# Fitting a nanobody to a helical face of RidA

A helical surface that mixes small alanines with long, charged side chains poses an awkward chemical problem: a binder must cover the nonpolar patches without stripping nearby charges of their water or their partners. The bacterial enamine deaminase RidA offered such a surface to a 124-residue nanobody. Every structure and effect described here was computed from predicted complexes, not measured.

Target sequence: MGDVRRELSNPPGVHPPQAHYSHVARAGQTLYISGQLAMDASGAVVGVGDARAQARQCYANLTAILAHYGGRLGHLVKTTTYITHWAYRPLVAAARDELFPAPPYPANTLVVVQGLAEPQFLVEIEGIAVLD

Starting nanobody: QVQLVETGGGLVQPGGSLRLSCTASGFNFLDSIMNWVRQAPGKGLEWLSGIIVIVDTKSYADSVKGRFTISRDNAKNTLYLQMNSLQPDDTAVYFCARGGFGPDNGGISGMDYWGQGTQVTVSS

Folding the sequences together gives this model.
């Protein structure tokens, strides 16, 4: 473990950032991960009209980001989940149940918002992870 | 207990095909990244292909792109590698591995569980 400073990066395996931000800020063993949208590594929007598919893609992006640092979804300590309609809550929950089938679970905030970066995005998930 | 068990290796003529299987147990397959890695005689580990299981996102090393296809069956917790147009320099022990990475060694750093490997020999 060398000098513990802030590292800002855009790991491979996810789309490039869509604006002036980094996907990840690392401080020591803690990762602060920007909100992930339902875009695959090619930059294509996936799961239009399908909040469960969108949640799966958000988690896949988090998985790819964490893997760059030797981490896994199990290293998440906090997620914040943004949805654009109440009807999406059980669909996002179904995707989350697939990925976290047993305790312990990361802390989570779920909120309904007026909208995300584009109208096609129904789900956004940001995270904080602590690596081993 | 995490287990990865490869099957499907064997002897094949140049130009032939084999399908490798890797059966996983002891972890949530859906939240994993799974990979195929090989080790040719006298050489180091070479990453071949990886898949983000929940969304079926696949990647390939240039050396096998177009010839090898990674896939999985989530109901069976099984990872596959379809290998076509095999040549003698594809002779190696083939491993499946769970994990995730860093950019070093073609993504091999950080793989935390490995199968026993299965021998593939391409020879006339």
């Amino acid at each position: 473990m060398g000098d513990v400073r802030r590292e800002l990066s855009n790991p491979p395996g996810v789309h490039p950032p869509q604006a002036h931000y980094s996907h990840v800020a690392r401080a020591g063993q803690t990762l602060y991960i920007s909100g992930q949208l339902a875009m695959d590594a090619s930059g294509a929007v996936v799961g239009v009209g399908d909040a469960r598919a969108q949640a799966r893609q958000c988690y896949a992006n988090l998985t790819a980001i964490l893997a760059h640092y030797g981490g896994r979804l199990g290293h998440l300590v906090k997620t914040t989940t943004y949805i654009t309609h109440w009807a999406y809550r059980p669909l996002v929950a179904a995707a989350r149940d697939e990925l976290f089938p047993a305790p312990p679970y990361p802390a989570n905030t779920l909120v309904v918002v007026q909208g995300l970066a584009e109208p096609q995005f129904l789900v956004e998930i940001e995270g904080i992870a602590v690596l081993d | 207990q995490v287990q990865l068990v490869e099957t499907g290796g064997g002897l094949v003529q140049p130009g032939g095909s084999l399908r490798l299987s890797c059966t996983a147990s002891g972890f949530n397959f859906l939240d994993s990244i799974m990979n195929w890695v090989r080790q040719a005689p006298g050489k180091g580990l070479e990453w071949l292909s990886g898949i983000i299981v929940i969304v079926d996102t696949k990647s390939y090393a240039d050396s096998v792109k177009g010839r090898f296809t990674i896939s999985r069956d989530n109901a069976k917790n099984t990872l596959y590698l379809q290998m076509n147009s095999l040549q003698p320099d594809d002779t190696a022990v083939y491993f499946c591995a769970r994990g995730g990475f860093g950019p070093d060694n073609g993504g091999i750093s950080g793989m935390d569980y490995w199968g026993q490997g299965t021998q593939v020999t391409v020879s006339s």

Numbering is sequential along each chain, not by antibody convention. Each variant was compared with the parent, the best design up to that point.

## CDR1 and its neighbouring loops

The D31M and R98W variant was dropped, as it was predicted to bind far worse. D31 in CDR1 had rested on target L99, and R98 in CDR3 lay against target R72. Removing that pairing of positive charges might have seemed helpful, but the variant could not be placed reliably.

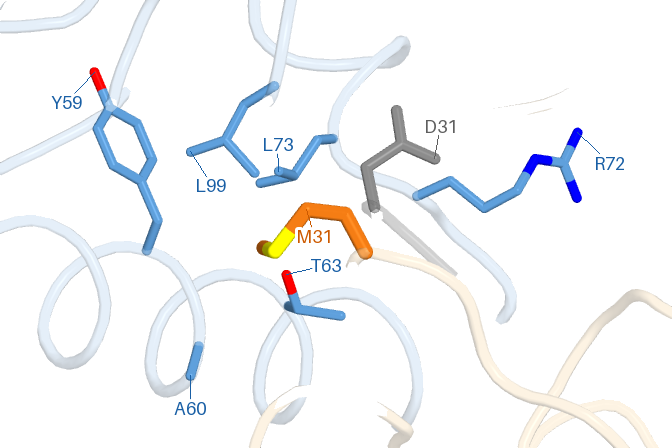
D31M near target R72, L73 and L99, with the old side chain gray, the new one orange and target residues blue. Each close-up shows one of several predicted models, with close polar atoms joined by dashes; some don't hold up in repeat predictions, and the text doesn't count them.

For L30R with R98Q, the predicted binding outlook was strongly negative. L30 in CDR1 had only grazed target E98 and L99. Although the swaps moved a positive charge from beside target R72 to a position near that glutamate, no dependable complex emerged.

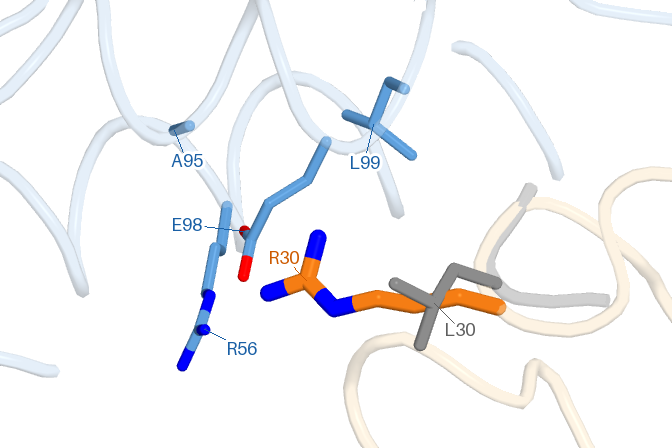
L30R, overlaid on the parent's pose, near target E98 and L99.

With V55Q and G100W introduced, predicted affinity fell sharply. V55 in CDR2 had covered target R56, Q57 and A60, while G100 in CDR3 skimmed target A67. Added polarity or added bulk could have been responsible, but the modelled arrangement was too uncertain to tell.

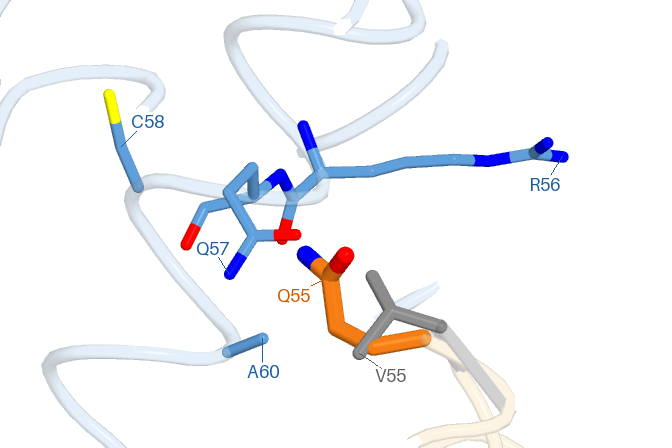
V55Q, overlaid on the parent's pose, near target R56, Q57 and A60.

Introducing D31Y and F101Q greatly decreased predicted affinity. A ring replaced the aspartate beside target L99, and CDR3 lost a ring that had brushed target A67. The binder had no clear placement, and neither swap could be blamed separately.

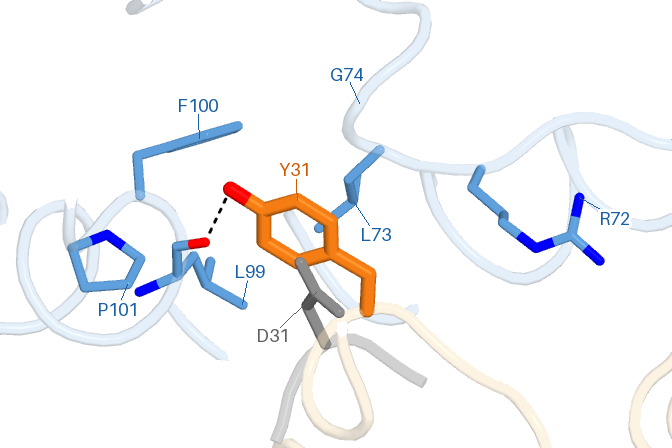
D31Y near target L73, L99 and P101.

With S32H and I33V, both in CDR1, the modelled association seemed to improve. S32 had lacked a steady partner, whereas H32 lay against target R72, plausibly because a flat ring suits arginine's planar end. V33 kept the contact with target T63 and added A67. Elsewhere, binder I52 reached target A64, and binder G100 formed a hydrogen bond with target A67, backbone to backbone. This variant became the parent.

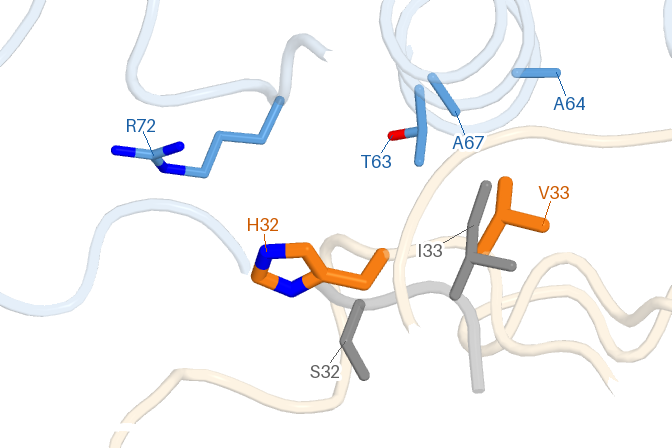
S32H and I33V with target T63, A64, A67 and R72.

The H32S variant, which retained V33, was predicted to bind worse and was set aside. Serine gave up target R72 and only skirted T63, suggesting that the histidine contributed in this parent.

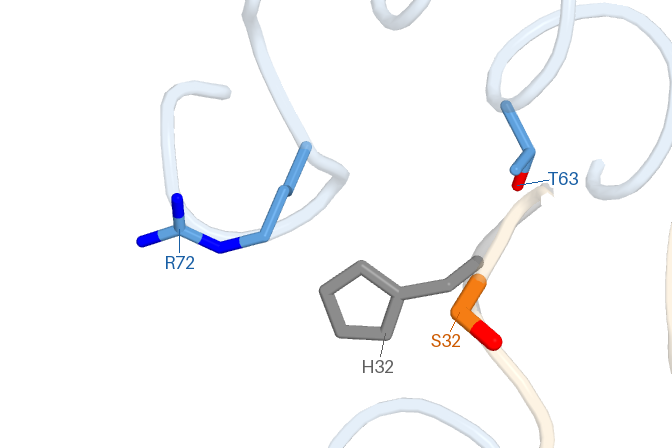
H32S beside target T63 and R72.

For H32S with V55T, the computed outlook was much poorer. Besides removing the ring from target R72, this put a hydroxyl where valine had met target R56 and A60. The pose became uncertain, and the larger loss than with H32S alone suggested that binder position 55 preferred a nonpolar group.

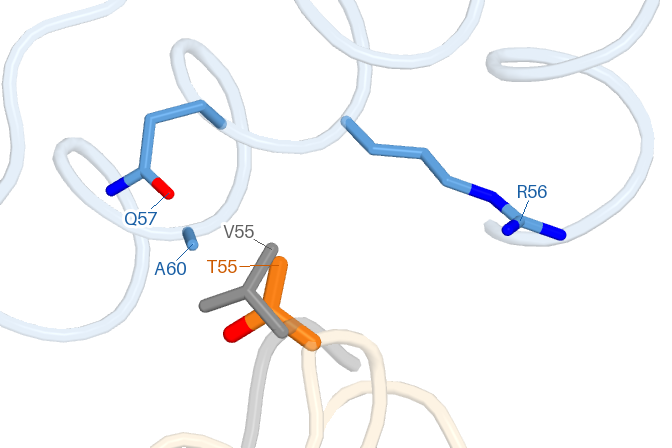
V55T beside target R56, Q57 and A60.

With D31Y introduced alone, predicted affinity fell steeply. The aspartate had nestled against target L73 and L99, and tyrosine yielded no trustworthy complex. Leucines usually welcome an aromatic neighbour, so limited space was a plausible cause.

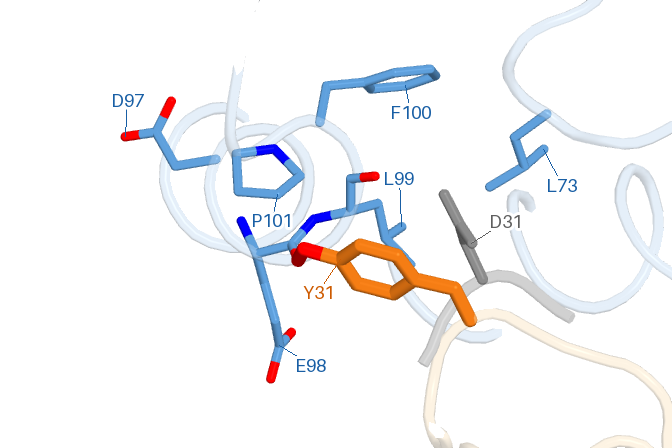
D31Y near target L73, E98 and L99.

## CDR2 and the target helices

Introducing I54Y, G100I and G110K increased predicted affinity. In CDR2, Y54 kept isoleucine's contacts with target R56 and L99, left A60, and both touched and hydrogen-bonded to E98, as a ring tipped with a hydroxyl can. In CDR3, I100 lay on target A67 and H68 in place of glycine's backbone bond, and K110 hydrogen-bonded to the backbone of target H68. Binder N28 lost its bond to the target E98 backbone, and binder V33 drew away from target T63 and A67. All three swaps entered the parent, their separate contributions unresolved.

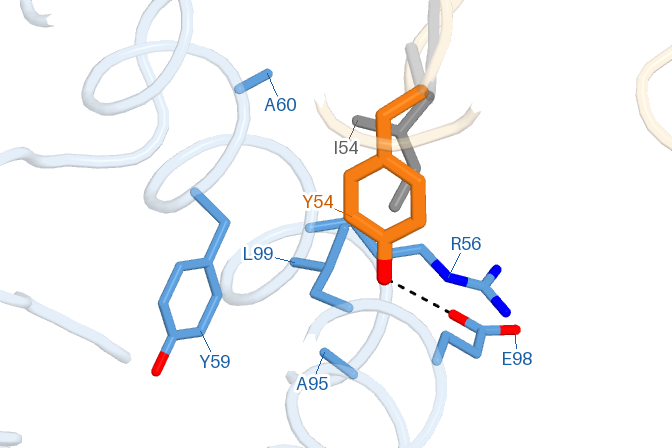
I54Y among target R56, Y59, E98 and L99.

With N28A, V55Q and G102W, the modelled association seemed to deteriorate badly. Alanine removed the CDR1 amide that bonded to the backbone of target L99, glutamine replaced the valine on target R56 and A60, and tryptophan filled a CDR3 position with no regular partner. No reliable structure was available to separate these effects.

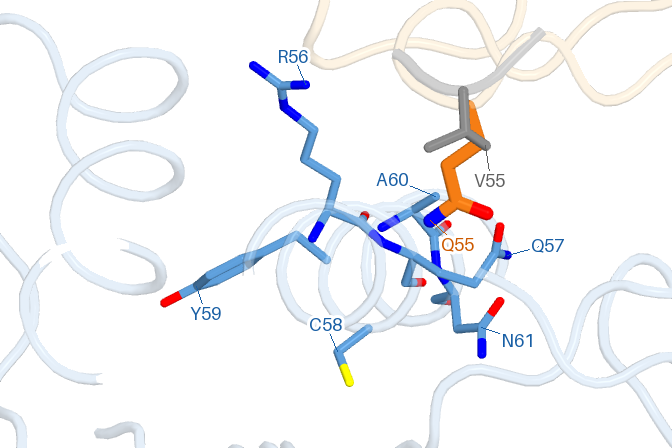
V55Q, overlaid on the parent's pose, near target R56, Q57 and A60.

The V33W and Y54I variant was discarded, with far weaker predicted binding. It gave up tyrosine's hydrogen bond to target E98 and put a large ring where valine had lightly touched target T63, A64 and A67. Either swap might have caused the uncertain placement.

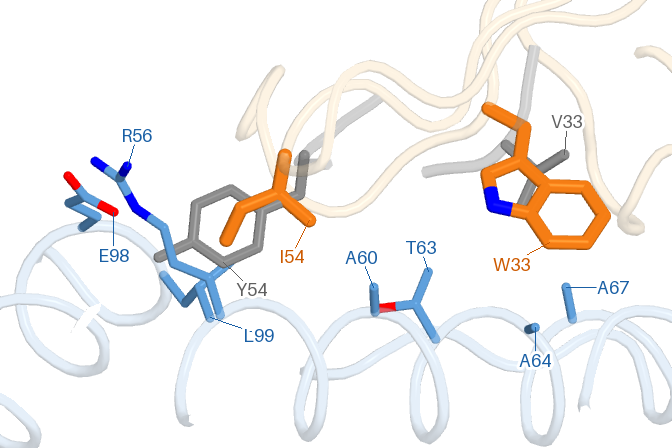
V33W and Y54I with target R56, T63, A67 and E98.

For D31Q with I52V, the predicted outlook was decidedly negative, a large loss. Q31 stayed on target L73 and gained a hydrogen bond to the L99 backbone. V52 in CDR2 kept target A60 and added T63, while binder V33 regained target A67. These contacts did not explain the result.

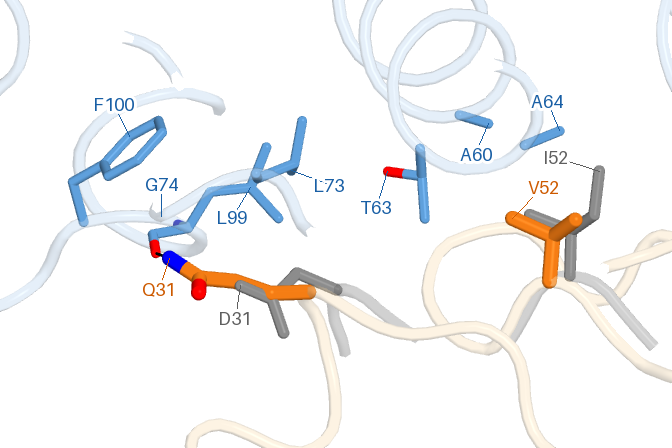
D31Q and I52V with target A60, T63, L73 and L99.

## The patches around target H68 and E98

With G102E introduced, computed affinity fell. Glycine had made no lasting contact, whereas glutamate touched target P12 and H68 and hydrogen-bonded to the histidine. The cost of partly burying a charge, or of losing glycine's flexibility, may have outweighed that bond.

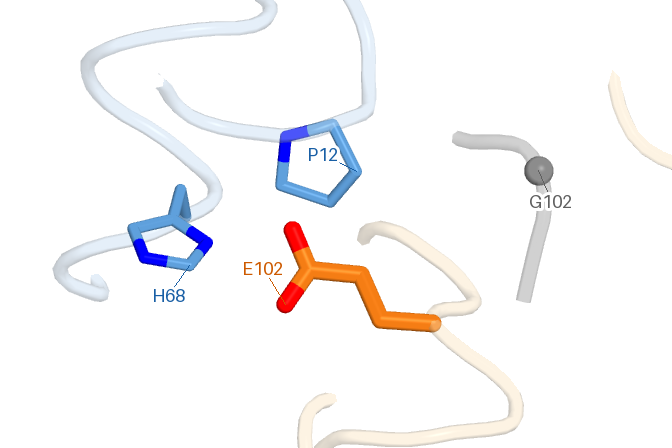
G102E near target P12 and H68, with the parent overlaid on the variant's pose.

Introducing Y54E greatly decreased predicted affinity and left the pose unresolved. Tyrosine had spanned target R56, E98 and L99. Glutamate might have paired with the arginine, but it lacked the broad ring and probably brought like charges together at target E98.

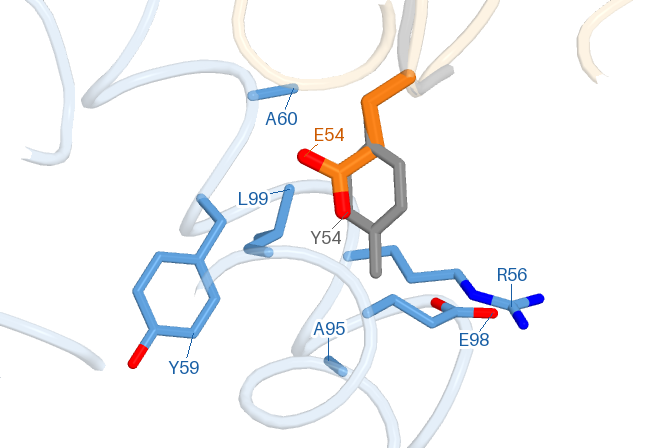
Y54E, overlaid on the parent's pose, among target R56, E98 and L99.

With L30I, the modelled association appeared to deteriorate severely. Leucine had leaned on target E98, and its isomer gave no convincing complex. Isoleucine branches closer to the backbone, which may have disturbed the shape of CDR1.

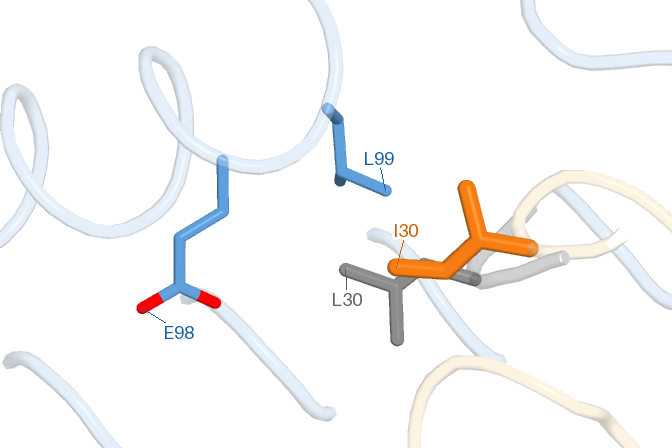
L30I beside target E98 and L99.

The I100G variant was a keeper, predicted to bind far better. Glycine surrendered the packing on target A67 and H68, retaining only a faint touch on A67. Over in CDR1, however, N28 gained a hydrogen bond to the target E98 backbone and contact with target P101, and D31 returned to target L99. Isoleucine had perhaps kept the binder from settling, so the earlier gain probably came from Y54, K110 or both. This variant became the parent.

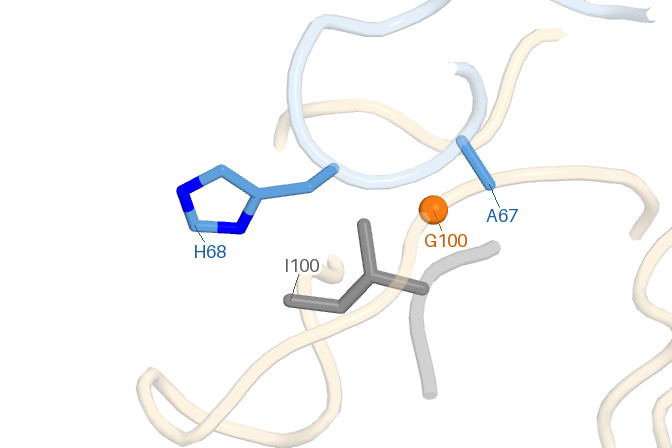
I100G beside target A67 and H68.

For N28H, G100V and F101I together, the predicted outlook was far worse. F101 had spread across target P12, G13, A64, A67 and H68, with a backbone hydrogen bond to H68, whereas isoleucine scarcely reached that patch. V100 pressed on target A67 and H68, much as I100 had. H28 still touched target L99 and P101 and bonded to the E98 backbone, but lost the bond to L99. Binder D31, V33 and P103 also lost contacts, and no single swap could be held responsible.

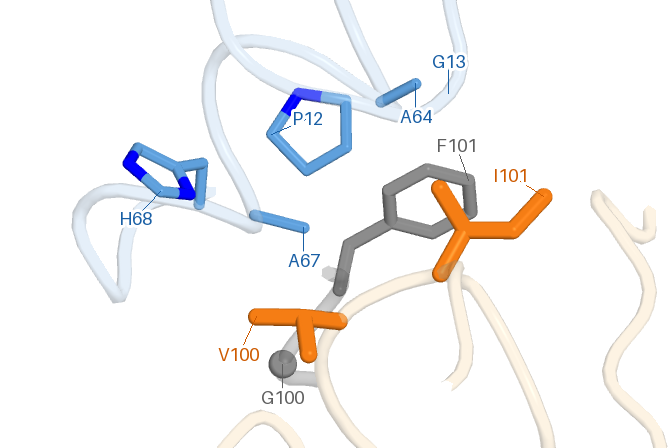
F101I and G100V with target P12, G13, A64, A67 and H68.

## The contact at target R72

With H32S introduced into this parent, predicted affinity held about steady. Serine again left target R72 for a glancing touch on T63. Binder D31 lost target L99 and binder Y54 lost target Y59, but binder R98 moved against target R72, possibly compensating. The parent kept H32.

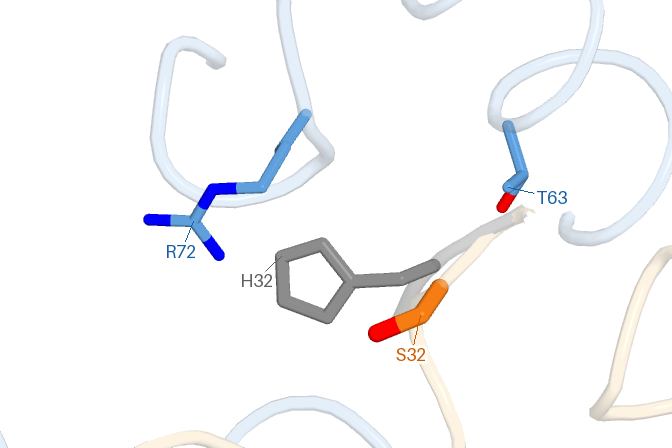
H32S near target T63 and R72.

## The whole interface

The best design carried S32H, I33V, I54Y and G110K. It was predicted to bind far better than the start, with a confidently modelled interface.

Final sequence: QVQLVETGGGLVQPGGSLRLSCTASGFNFLDHVMNWVRQAPGKGLEWLSGIIVYVDTKSYADSVKGRFTISRDNAKNTLYLQMNSLQPDDTAVYFCARGGFGPDNGGISKMDYWGQGTQVTVSS

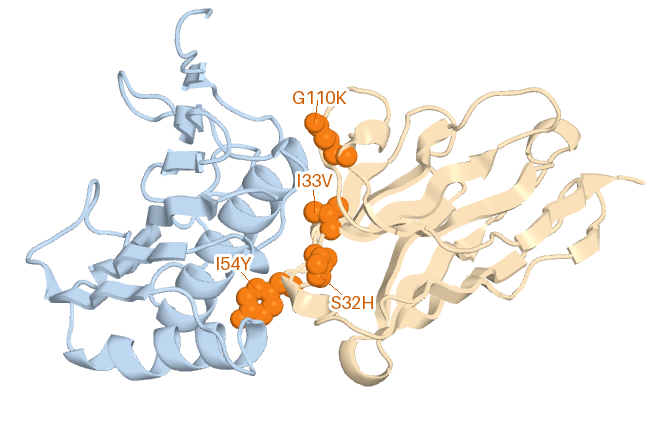
The final complex, with the target pale blue, the binder pale orange and side chains that differ from the start as orange spheres.

The predictions favored two aromatic anchors on the binder: Y54 across target R56, Y59, E98 and L99, hydrogen-bonded to E98, and F101 between target P12 and the helix bearing A67 and H68. Compact nonpolar side chains at binder positions 33, 52 and 55 covered that alanine-rich helix, and glycine was preferred at position 100. In CDR1, the favored arrangement had N28 bonding to target backbone, leucine at 30 and a short aspartate at 31, while histidine at 32 helped in one parent only.

The predictions argued against tyrosine at binder position 31, glutamate at 54 or 102, and isoleucine at 30 or 100. Polar groups at 55 and replacements for F101 or R98 also fared poorly, though only ever alongside other swaps. Extra local contacts were no guarantee of better predicted binding, which seemed to depend on all three loops fitting at once.